# Side-chain substitutions in a minibinder against thioredoxin

The target was a thioredoxin from unclassified Bacillota: MKNKVMILENESQFHQMMETQNTFIMYFTTPDCGVCKVLYPRLLELHKGFDYSLLKIDASTFTELSGQYLVFAVPTVLIIHDKKEVLRESRYIDFNKIDRLLNLLSD

The starting design was an 81-residue minibinder: GPSDKYYEMLPDKQLAGILRYQLKKFLKEQGKDFDKFMTEKEFEKFAKVAIKKIKKRNLAPLPAEEKRKRVQEILKEALNQ

Structure prediction before any mutation:
Amino acid sequence: MKNKVMILENESQFHQMMETQNTFIMYFTTPDCGVCKVLYPRLLELHKGFDYSLLKIDASTFTELSGQYLVFAVPTVLIIHDKKEVLRESRYIDFNKIDRLLNLLSD
Amino acid sequence: GPSDKYYEMLPDKQLAGILRYQLKKFLKEQGKDFDKFMTEKEFEKFAKVAIKKIKKRNLAPLPAEEKRKRVQEILKEALNQ
Repeated sequence: MKNKVMILENESQFHQMMETQNTFIMYFTTPDCGVCKVLYPRLLELHKGFDYSLLKIDASTFTELSGQYLVFAVPTVLIIHDKKEVLRESRYIDFNKIDRLLNLLSD
Repeated sequence: GPSDKYYEMLPDKQLAGILRYQLKKFLKEQGKDFDKFMTEKEFEKFAKVAIKKIKKRNLAPLPAEEKRKRVQEILKEALNQ
């Protein structure tokens, strides 16, 4: 499942991702979030440089995931590594910080 | 300011959903069942209080561990009101 972009359709897909992927990226959005639409291409372009999956999540639909990860605002980028949240970027998403961490994890 | 252009707080309905999840988890850890612990009307009153505290304390940008501690404090405070 290298380099895949998935739009989450049900929670079983998330659980499968957690079971099968040691590292992946989560992008929490909502349909009405203009900033989310503007920043998404930036994240997609960055993601192309890595073999990690990118999971796009509608925070308004998947309330239990938003609750589990305490996502109060969108957009929010999370990086999961070893089943743990190792990076959270919200409000002022620092794409350089994301890139640096993904490079570090890919070593 | 310009920072406000780069994120949006979720609407109160979605924030309430997050709080319902967190409150259910908090009660389960104490051996309590959410559905027996409070009515929907009581939850709505609790959620109003908790949402105000979340917004006032600017929790959205906090790291996960710190945010969990602050949310737990808010749950306890809102339950006592």

The site centred on the target's loop from Leu70 to Pro75, flanked by Cys33, Ala59 and Ser60, the helix around Gly67, and Arg91 and Tyr92. The binder met it with an N-terminal loop, three helices and the loop between helices 2 and 3.

All structures were models, and all binding outcomes were predicted from them rather than measured. Each trial was built on and compared with the best design so far, called the baseline.

## Trial 1: Y7K + E8D + L10D + L59Q

For this variant, predicted affinity fell sharply. The binder's Leu10 and Leu59 had both rested against target Phe72, and Tyr7 against target Ala73 and Arg91. Polar replacements plausibly suited these packing roles poorly, but the variant could not be placed reliably on the target, leaving its contacts unknown. The starting design remained the baseline.

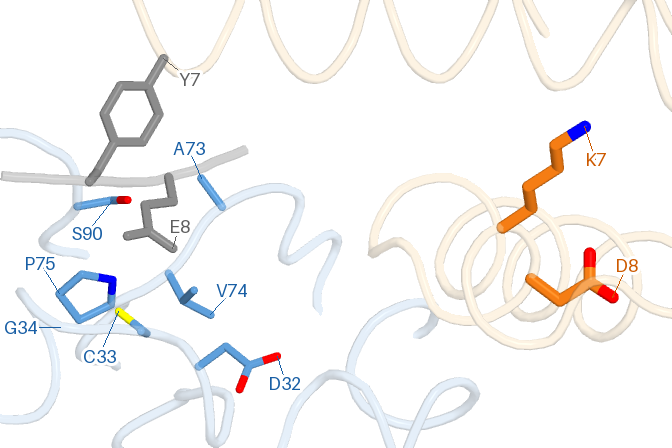
Y7K and E8D are overlaid on the earlier pose near target Cys33, Ala73 and Val74, with old side chains gray, new ones orange and target residues blue. Each close-up shows one of several predicted models, with close polar atoms joined by dashes; a bond that most other predictions lack is treated as absent in the text.

## Trial 2: Y6N + E8Y + M9V + P61V

Under these substitutions, predicted affinity went up. Binder position 8 kept its backbone hydrogen bond to target Val74, while its packing shifted from Cys33 to Val74, a nonpolar partner suited to tyrosine's ring. The binder's Asn6 and Val61 met target Tyr92 and Arg91, respectively, where their predecessors had only grazed the surface. Val9 stayed peripheral. No substitution could be credited alone, and all four entered the baseline.

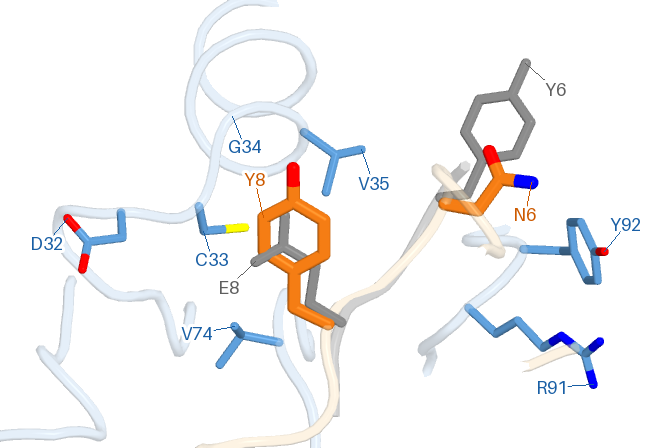
E8Y and Y6N are shown with target Cys33, Val35, Val74, Arg91 and Tyr92.

## Trial 3: K76E

Judged against the baseline, K76E conferred essentially no change in predicted binding. Neither lysine nor glutamate at this position in binder helix 3 made lasting contact with the target, which probably explained why reversing the charge mattered so little. Lys76 was retained.

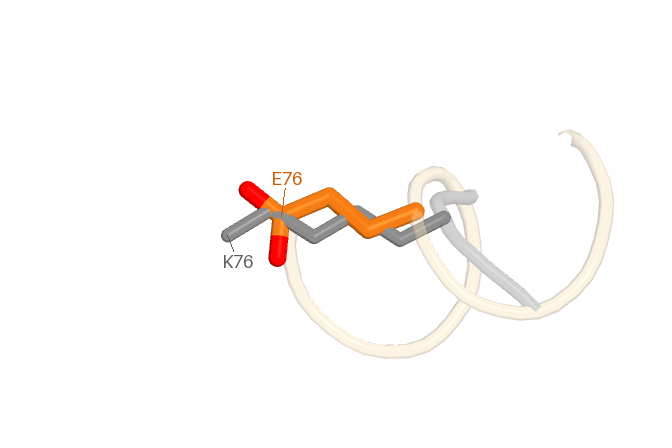
K76E is shown with no target residue close enough to draw.

## Trial 4: N6H + L10Y + Y21G

Modelled affinity for this variant fell far below the baseline. The binder's Tyr10 still touched target Ala59, Phe72 and Val74, but lacked Leu10's backbone hydrogen bond to Phe72, perhaps because the larger ring displaced the loop. Gly21 gave up tyrosine's packing along the target helix, and His6 left target Tyr92. Fresh contacts from binder helix 1 apparently did not compensate, and the baseline stood.

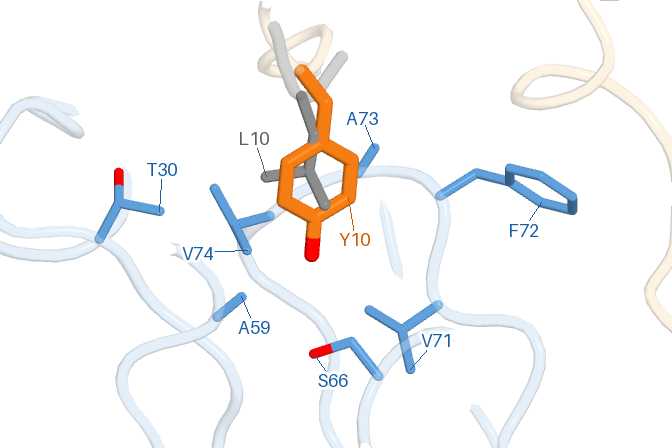
L10Y is shown with target Ala59, Phe72 and Val74.

## Trial 5: N6E + I18V + Q22Y + A64G

With these substitutions, computed affinity went down. In binder helix 1, Gln22 had hydrogen-bonded to the backbone of target Gly67. Tyr22 lay against Gly67 and Leu70 without that bond, suggesting that bulk was no substitute for a well-placed amide. The binder's Glu6 and Val18 kept their predecessors' partners, and Gly64 remained marginal. None was carried forward.

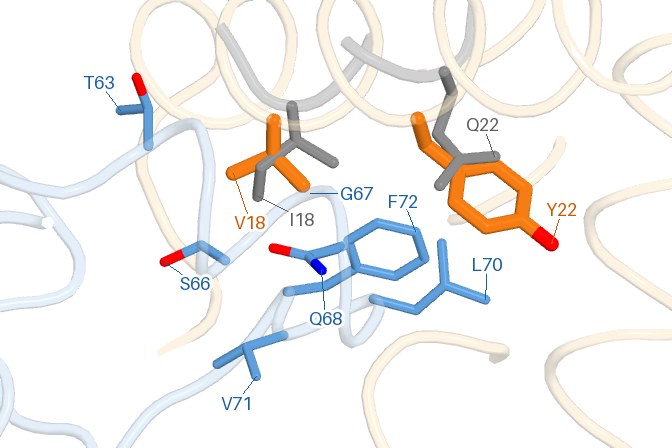
I18V and Q22Y are shown with target Ser66, Gly67, Leu70 and Phe72.

## Trial 6: N58G + A64L + V71L

Relative to the baseline, this combination conferred improved predicted binding. In binder helix 3, Ala64 had only brushed target Glu85 and Arg88, whereas the longer Leu64 reached target Leu70, a natural hydrophobic partner. Binder position 58 stayed off the interface, but nearby Ala60 gained contact with target Phe72. Binder Leu71 lost valine's contact with Phe72, although later models restored it. The three substitutions joined the baseline together, their separate contributions unresolved.

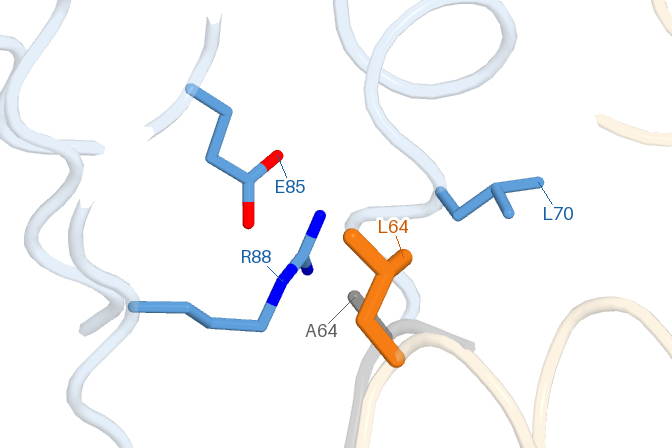
A64L is shown with target Leu70, Glu85 and Arg88.

## Trial 7: Y7W + V9M + L10W + L71F

Expected affinity for this variant fell steeply. Every substitution enlarged a binder side chain, including Leu10, which had sat among target Ala59, Phe72 and Val74. Crowding was a possible cause, but modelling gave no trustworthy arrangement in which to check it. The baseline was kept.

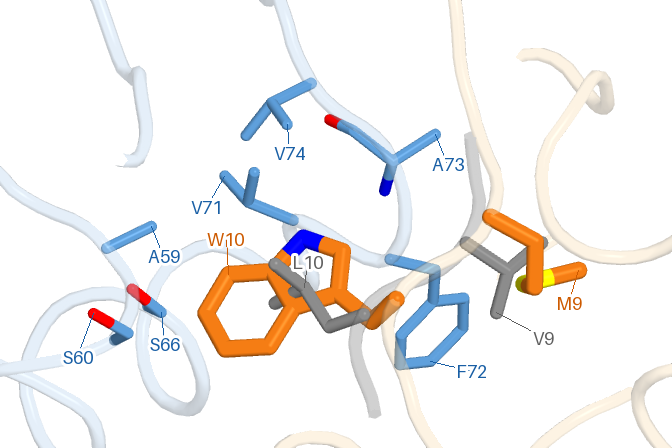
L10W and V9M are shown with target Ala59, Phe72, Ala73 and Val74.

## Trial 8: N6D + Q14Y + R68F

Under this set, predicted affinity went down. The binder's Asp6 still met target Tyr92, Tyr14 still met target Ser60, and Phe68 sat more closely against target Leu70 than arginine had. These contacts did not explain the decline, and the set was dropped.

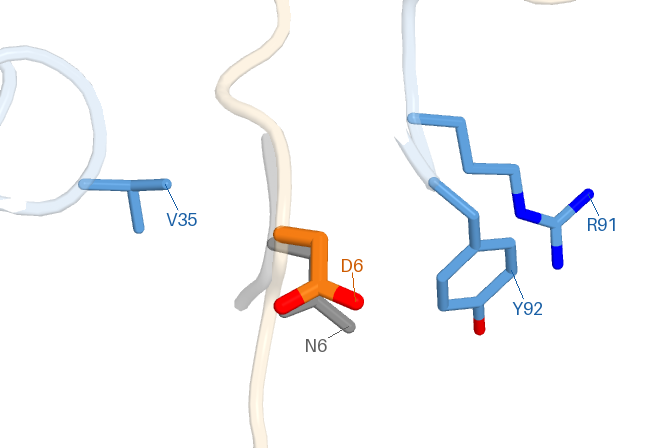
N6D is shown with target Val35, Arg91 and Tyr92.

## Trial 9: Q14S

Judged against the baseline, Q14S conferred stronger modelled binding. In binder helix 1, Gln14 had simply leaned on target Ser60. Serine kept that contact and added a hydrogen bond to the Ser60 backbone, its short side chain apparently holding a hydroxyl at a suitable distance. The gain belonged to this single substitution, which entered the baseline.

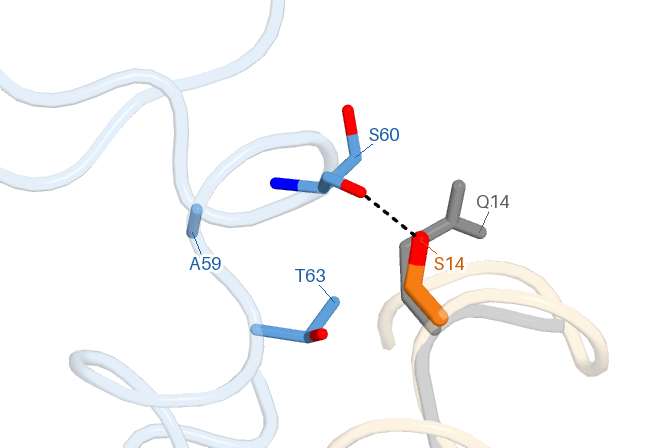
Q14S is shown with target Ala59, Ser60 and Thr63.

## Trial 10: L10P

For the L10P variant, predicted affinity fell. The binder's Leu10 had combined packing against target Ala59, Phe72 and Val74 with a backbone hydrogen bond to Phe72. Proline, which has no backbone NH and restricts loop shape, lost the bond and only skimmed target Phe72 and Ala73. Either loss could have mattered, and Leu10 stayed.

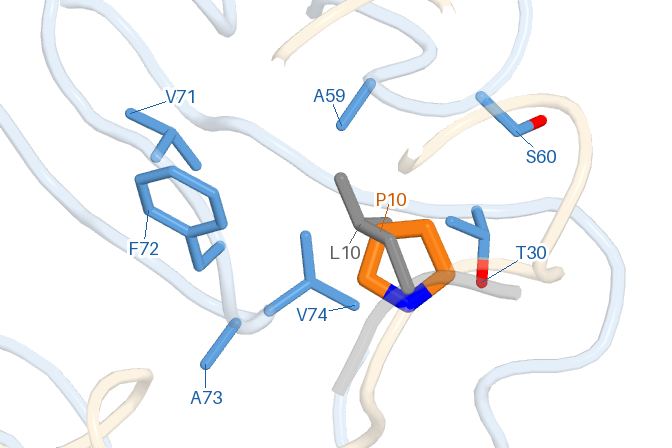
L10P is shown with target Ala59, Phe72, Ala73 and Val74.

## Trial 11: Y8E + S14Q + Q22E + L59I

With these substitutions, computed affinity went down markedly. The binder's Tyr8, which in the baseline model now covered target Cys33 and Val35, gave way to a glutamate that missed Val35. Binder Gln14 forfeited the hydrogen bond to target Ser60, and Glu22 the one to target Gly67; a charged carboxylate cannot donate to a backbone carbonyl as an amide can. Binder Ile59 still touched target Phe72. The baseline was unchanged.

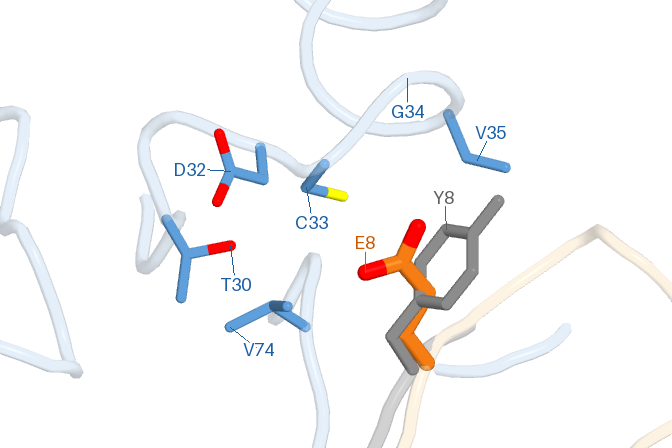
Y8E is shown with target Cys33, Val35 and Val74.

## Trial 12: Q22V + A60R + L64V + L71E

Against the baseline, this combination conferred greatly diminished predicted binding. It removed the binder's Gln22 amide, shortened Leu64, and put charges at positions 60 and 71, both previously against target Phe72. Charges beside that nonpolar ring may have been costly, though the modelled complex was too uncertain to tell. Nothing was kept.

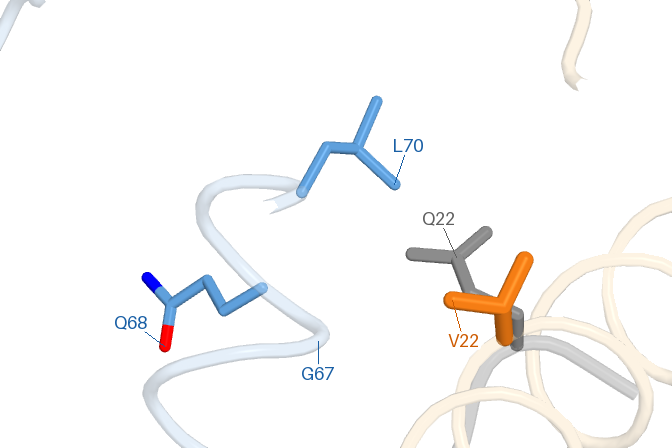
Q22V is shown with target Gly67, Gln68 and Leu70.

## Trial 13: Y7F + I18A + Q22M

For this variant, modelled affinity fell a long way. The binder's Ile18 had spanned target Ser66, Gly67 and Phe72, but alanine reached only Phe72. Binder Met22 touched target Leu70 without hydrogen-bonding to Gly67, while Phe7 still met target Arg91. Helix 1 thus seemed to have lost both shape fit and a polar anchor, and the baseline stood.

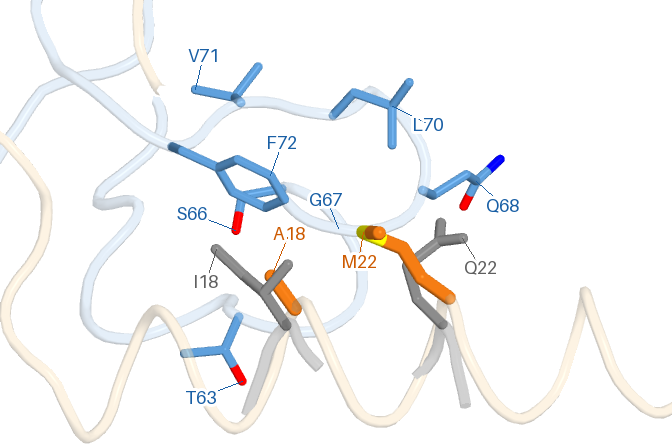
I18A and Q22M are shown with target Ser66, Gly67, Leu70 and Phe72.

## Trial 14: Y8L + V9G + Y21S + V61W

Under these substitutions, expected affinity went down sharply. The binder's Leu8 held the backbone bond to target Val74 but no longer covered Cys33 and Val35. Binder Ser21 reached only Glu64 on the target helix, and Gly9 remained peripheral. Trp61 added contact with target Ala73, apparently too little to offset the loss of two broad tyrosine rings. The variant was set aside.

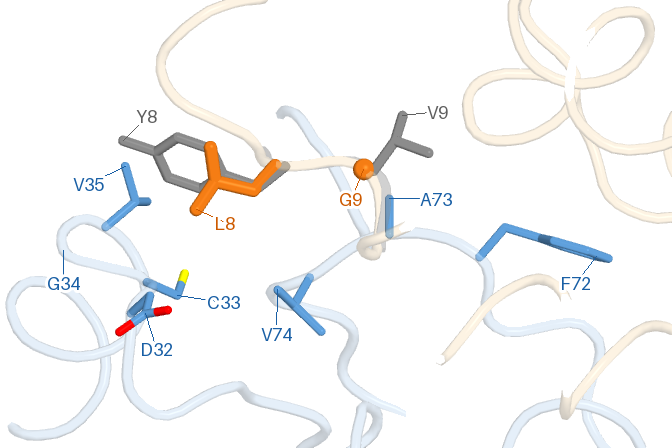
Y8L and V9G are shown with target Cys33, Val35, Phe72 and Val74.

## Trial 15: I18W

Compared with the baseline, I18W conferred much weaker predicted binding. Tryptophan kept isoleucine's partners, reached target Leu70 and hydrogen-bonded to the backbones of target Ser66 and Val71. However, binder Leu15 lost target Phe72, while binder Gln22 lost its packing with target Leu70 and Lys67 its hydrogen bond to that residue. The large ring probably made its contacts at its neighbours' expense. Ile18 was retained.

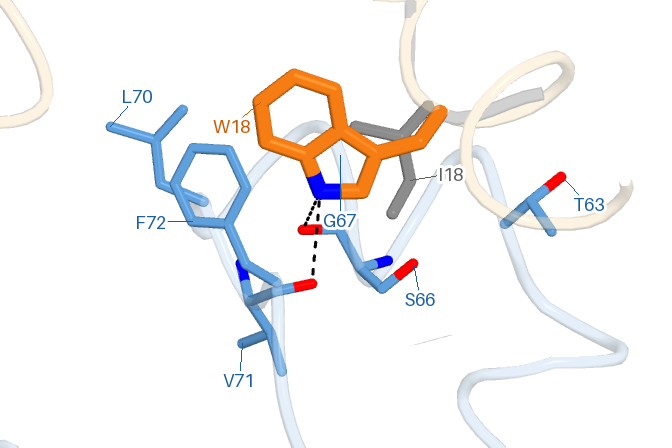
I18W is shown with target Ser66, Gly67, Leu70, Val71 and Phe72.

## Trial 16: L15I + I18G + L64S

Computed affinity for this variant fell far below the baseline. Binder Gly18 formed a backbone hydrogen bond with target Thr63 but lost all of isoleucine's packing, and binder Ser14 left target Ser60. Binder Ser64 traded leucine's packing for hydrogen bonds to target Glu85 and Arg88, while Ile15 still met target Phe72. The new polar contacts seemed a poor exchange for nonpolar bulk, and none of the substitutions was kept.

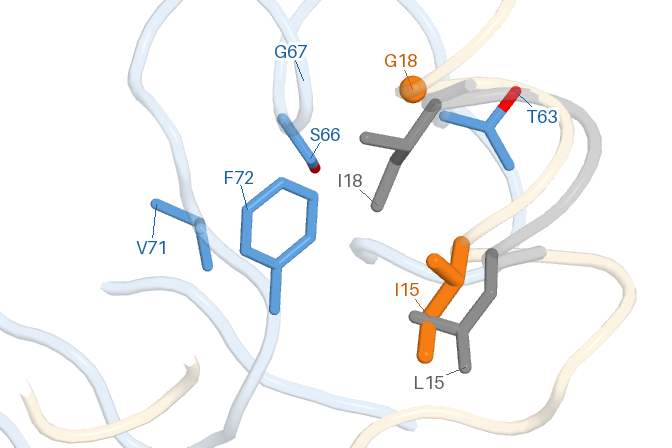
I18G and L15I are shown with target Thr63, Ser66, Gly67 and Phe72.

## Trial 17: K67P

Under K67P, predicted affinity went down steeply. The binder's Lys67 had hydrogen-bonded to the backbone of target Leu70 and lain against Leu70 and Phe72. Proline kept only the Leu70 packing, and binder Leu64 lost its own contact there, perhaps because proline disturbed helix 3. Removing a positive charge near target Arg88 evidently did not make up for this. Lys67 stayed.

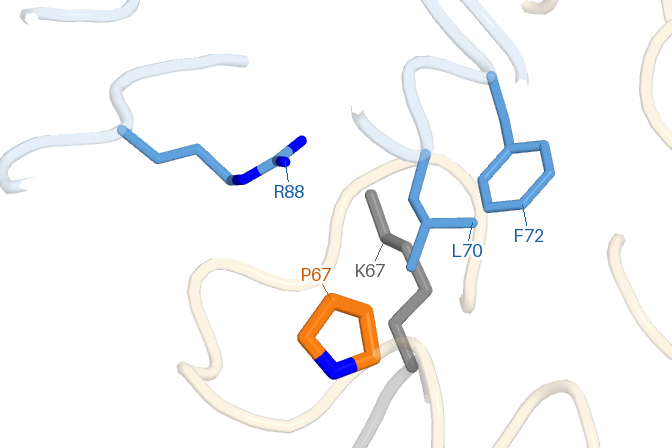
K67P is shown with target Leu70, Phe72 and Arg88.

## Trial 18: A60G

Judged against the baseline, A60G conferred greatly diminished modelled binding. The methyl group of binder Ala60 had rested on target Phe72, which glycine only grazed. Losing that small contact, and possibly loosening the loop, offered a likely explanation. Ala60 was retained.

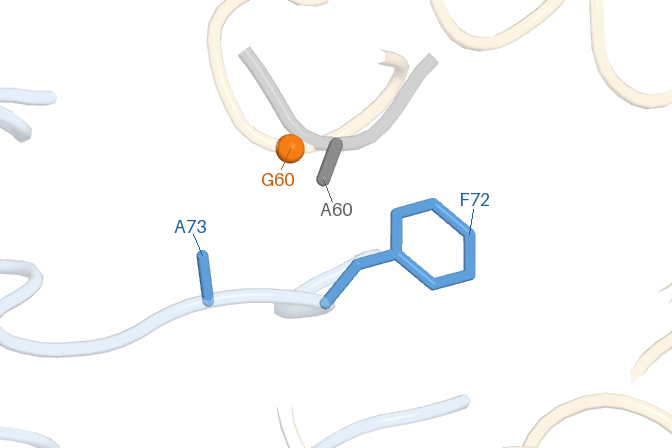
A60G is shown with target Phe72 and Ala73.

## The resulting design

The best design was the baseline from trial 9, carrying Y6N + E8Y + M9V + Q14S + N58G + P61V + A64L + V71L. It was predicted to bind far better than the starting design, with a confidently modelled interface.

Its sequence was: GPSDKNYYVLPDKSLAGILRYQLKKFLKEQGKDFDKFMTEKEFEKFAKVAIKKIKKRGLAVLPLEEKRKRLQEILKEALNQ

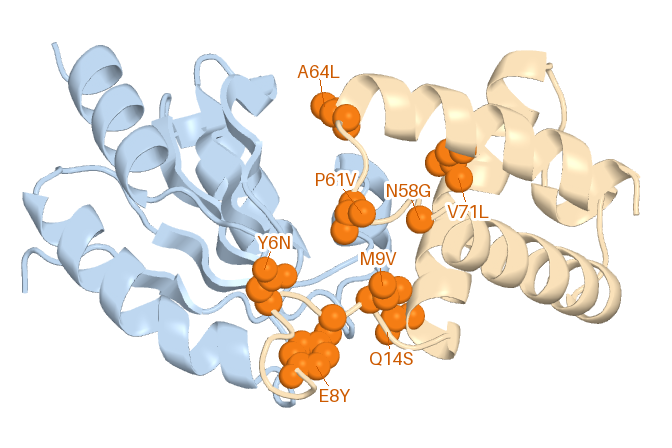
The whole final complex shows the target in pale blue, the binder in pale orange and side chains that differ from the start as orange spheres.

## What the predictions favored

The predictions favored a close nonpolar fit around target Phe72, supplied by the binder's Leu10, Leu15, Ile18, Ile54, Leu59, Ala60 and Leu71. Size appeared to matter: single substitutions supported isoleucine over tryptophan at position 18, alanine over glycine at 60, and leucine over proline at 10.

Around that patch, the models favored hydrogen bonds to the target's backbone. The binder's main chain at positions 8 and 10 paired with target Val74 and Phe72, while its short Ser14 reached target Ser60, its Gln22 amide Gly67, and its long Lys67 Leu70. At the edges, the preferred design placed Tyr8 over target Cys33 and Val35, Tyr21 along the helix around target Gly67, and Leu64 against target Leu70. Evidence for these three, and for Gln22, came only from combined substitutions.

The predictions argued against proline at binder positions 10 and 67, and against oversized rings or shrunken side chains in the central patch. Less directly, they disfavored charged replacements for the nonpolar residues around target Phe72, and new contacts gained at the cost of established ones.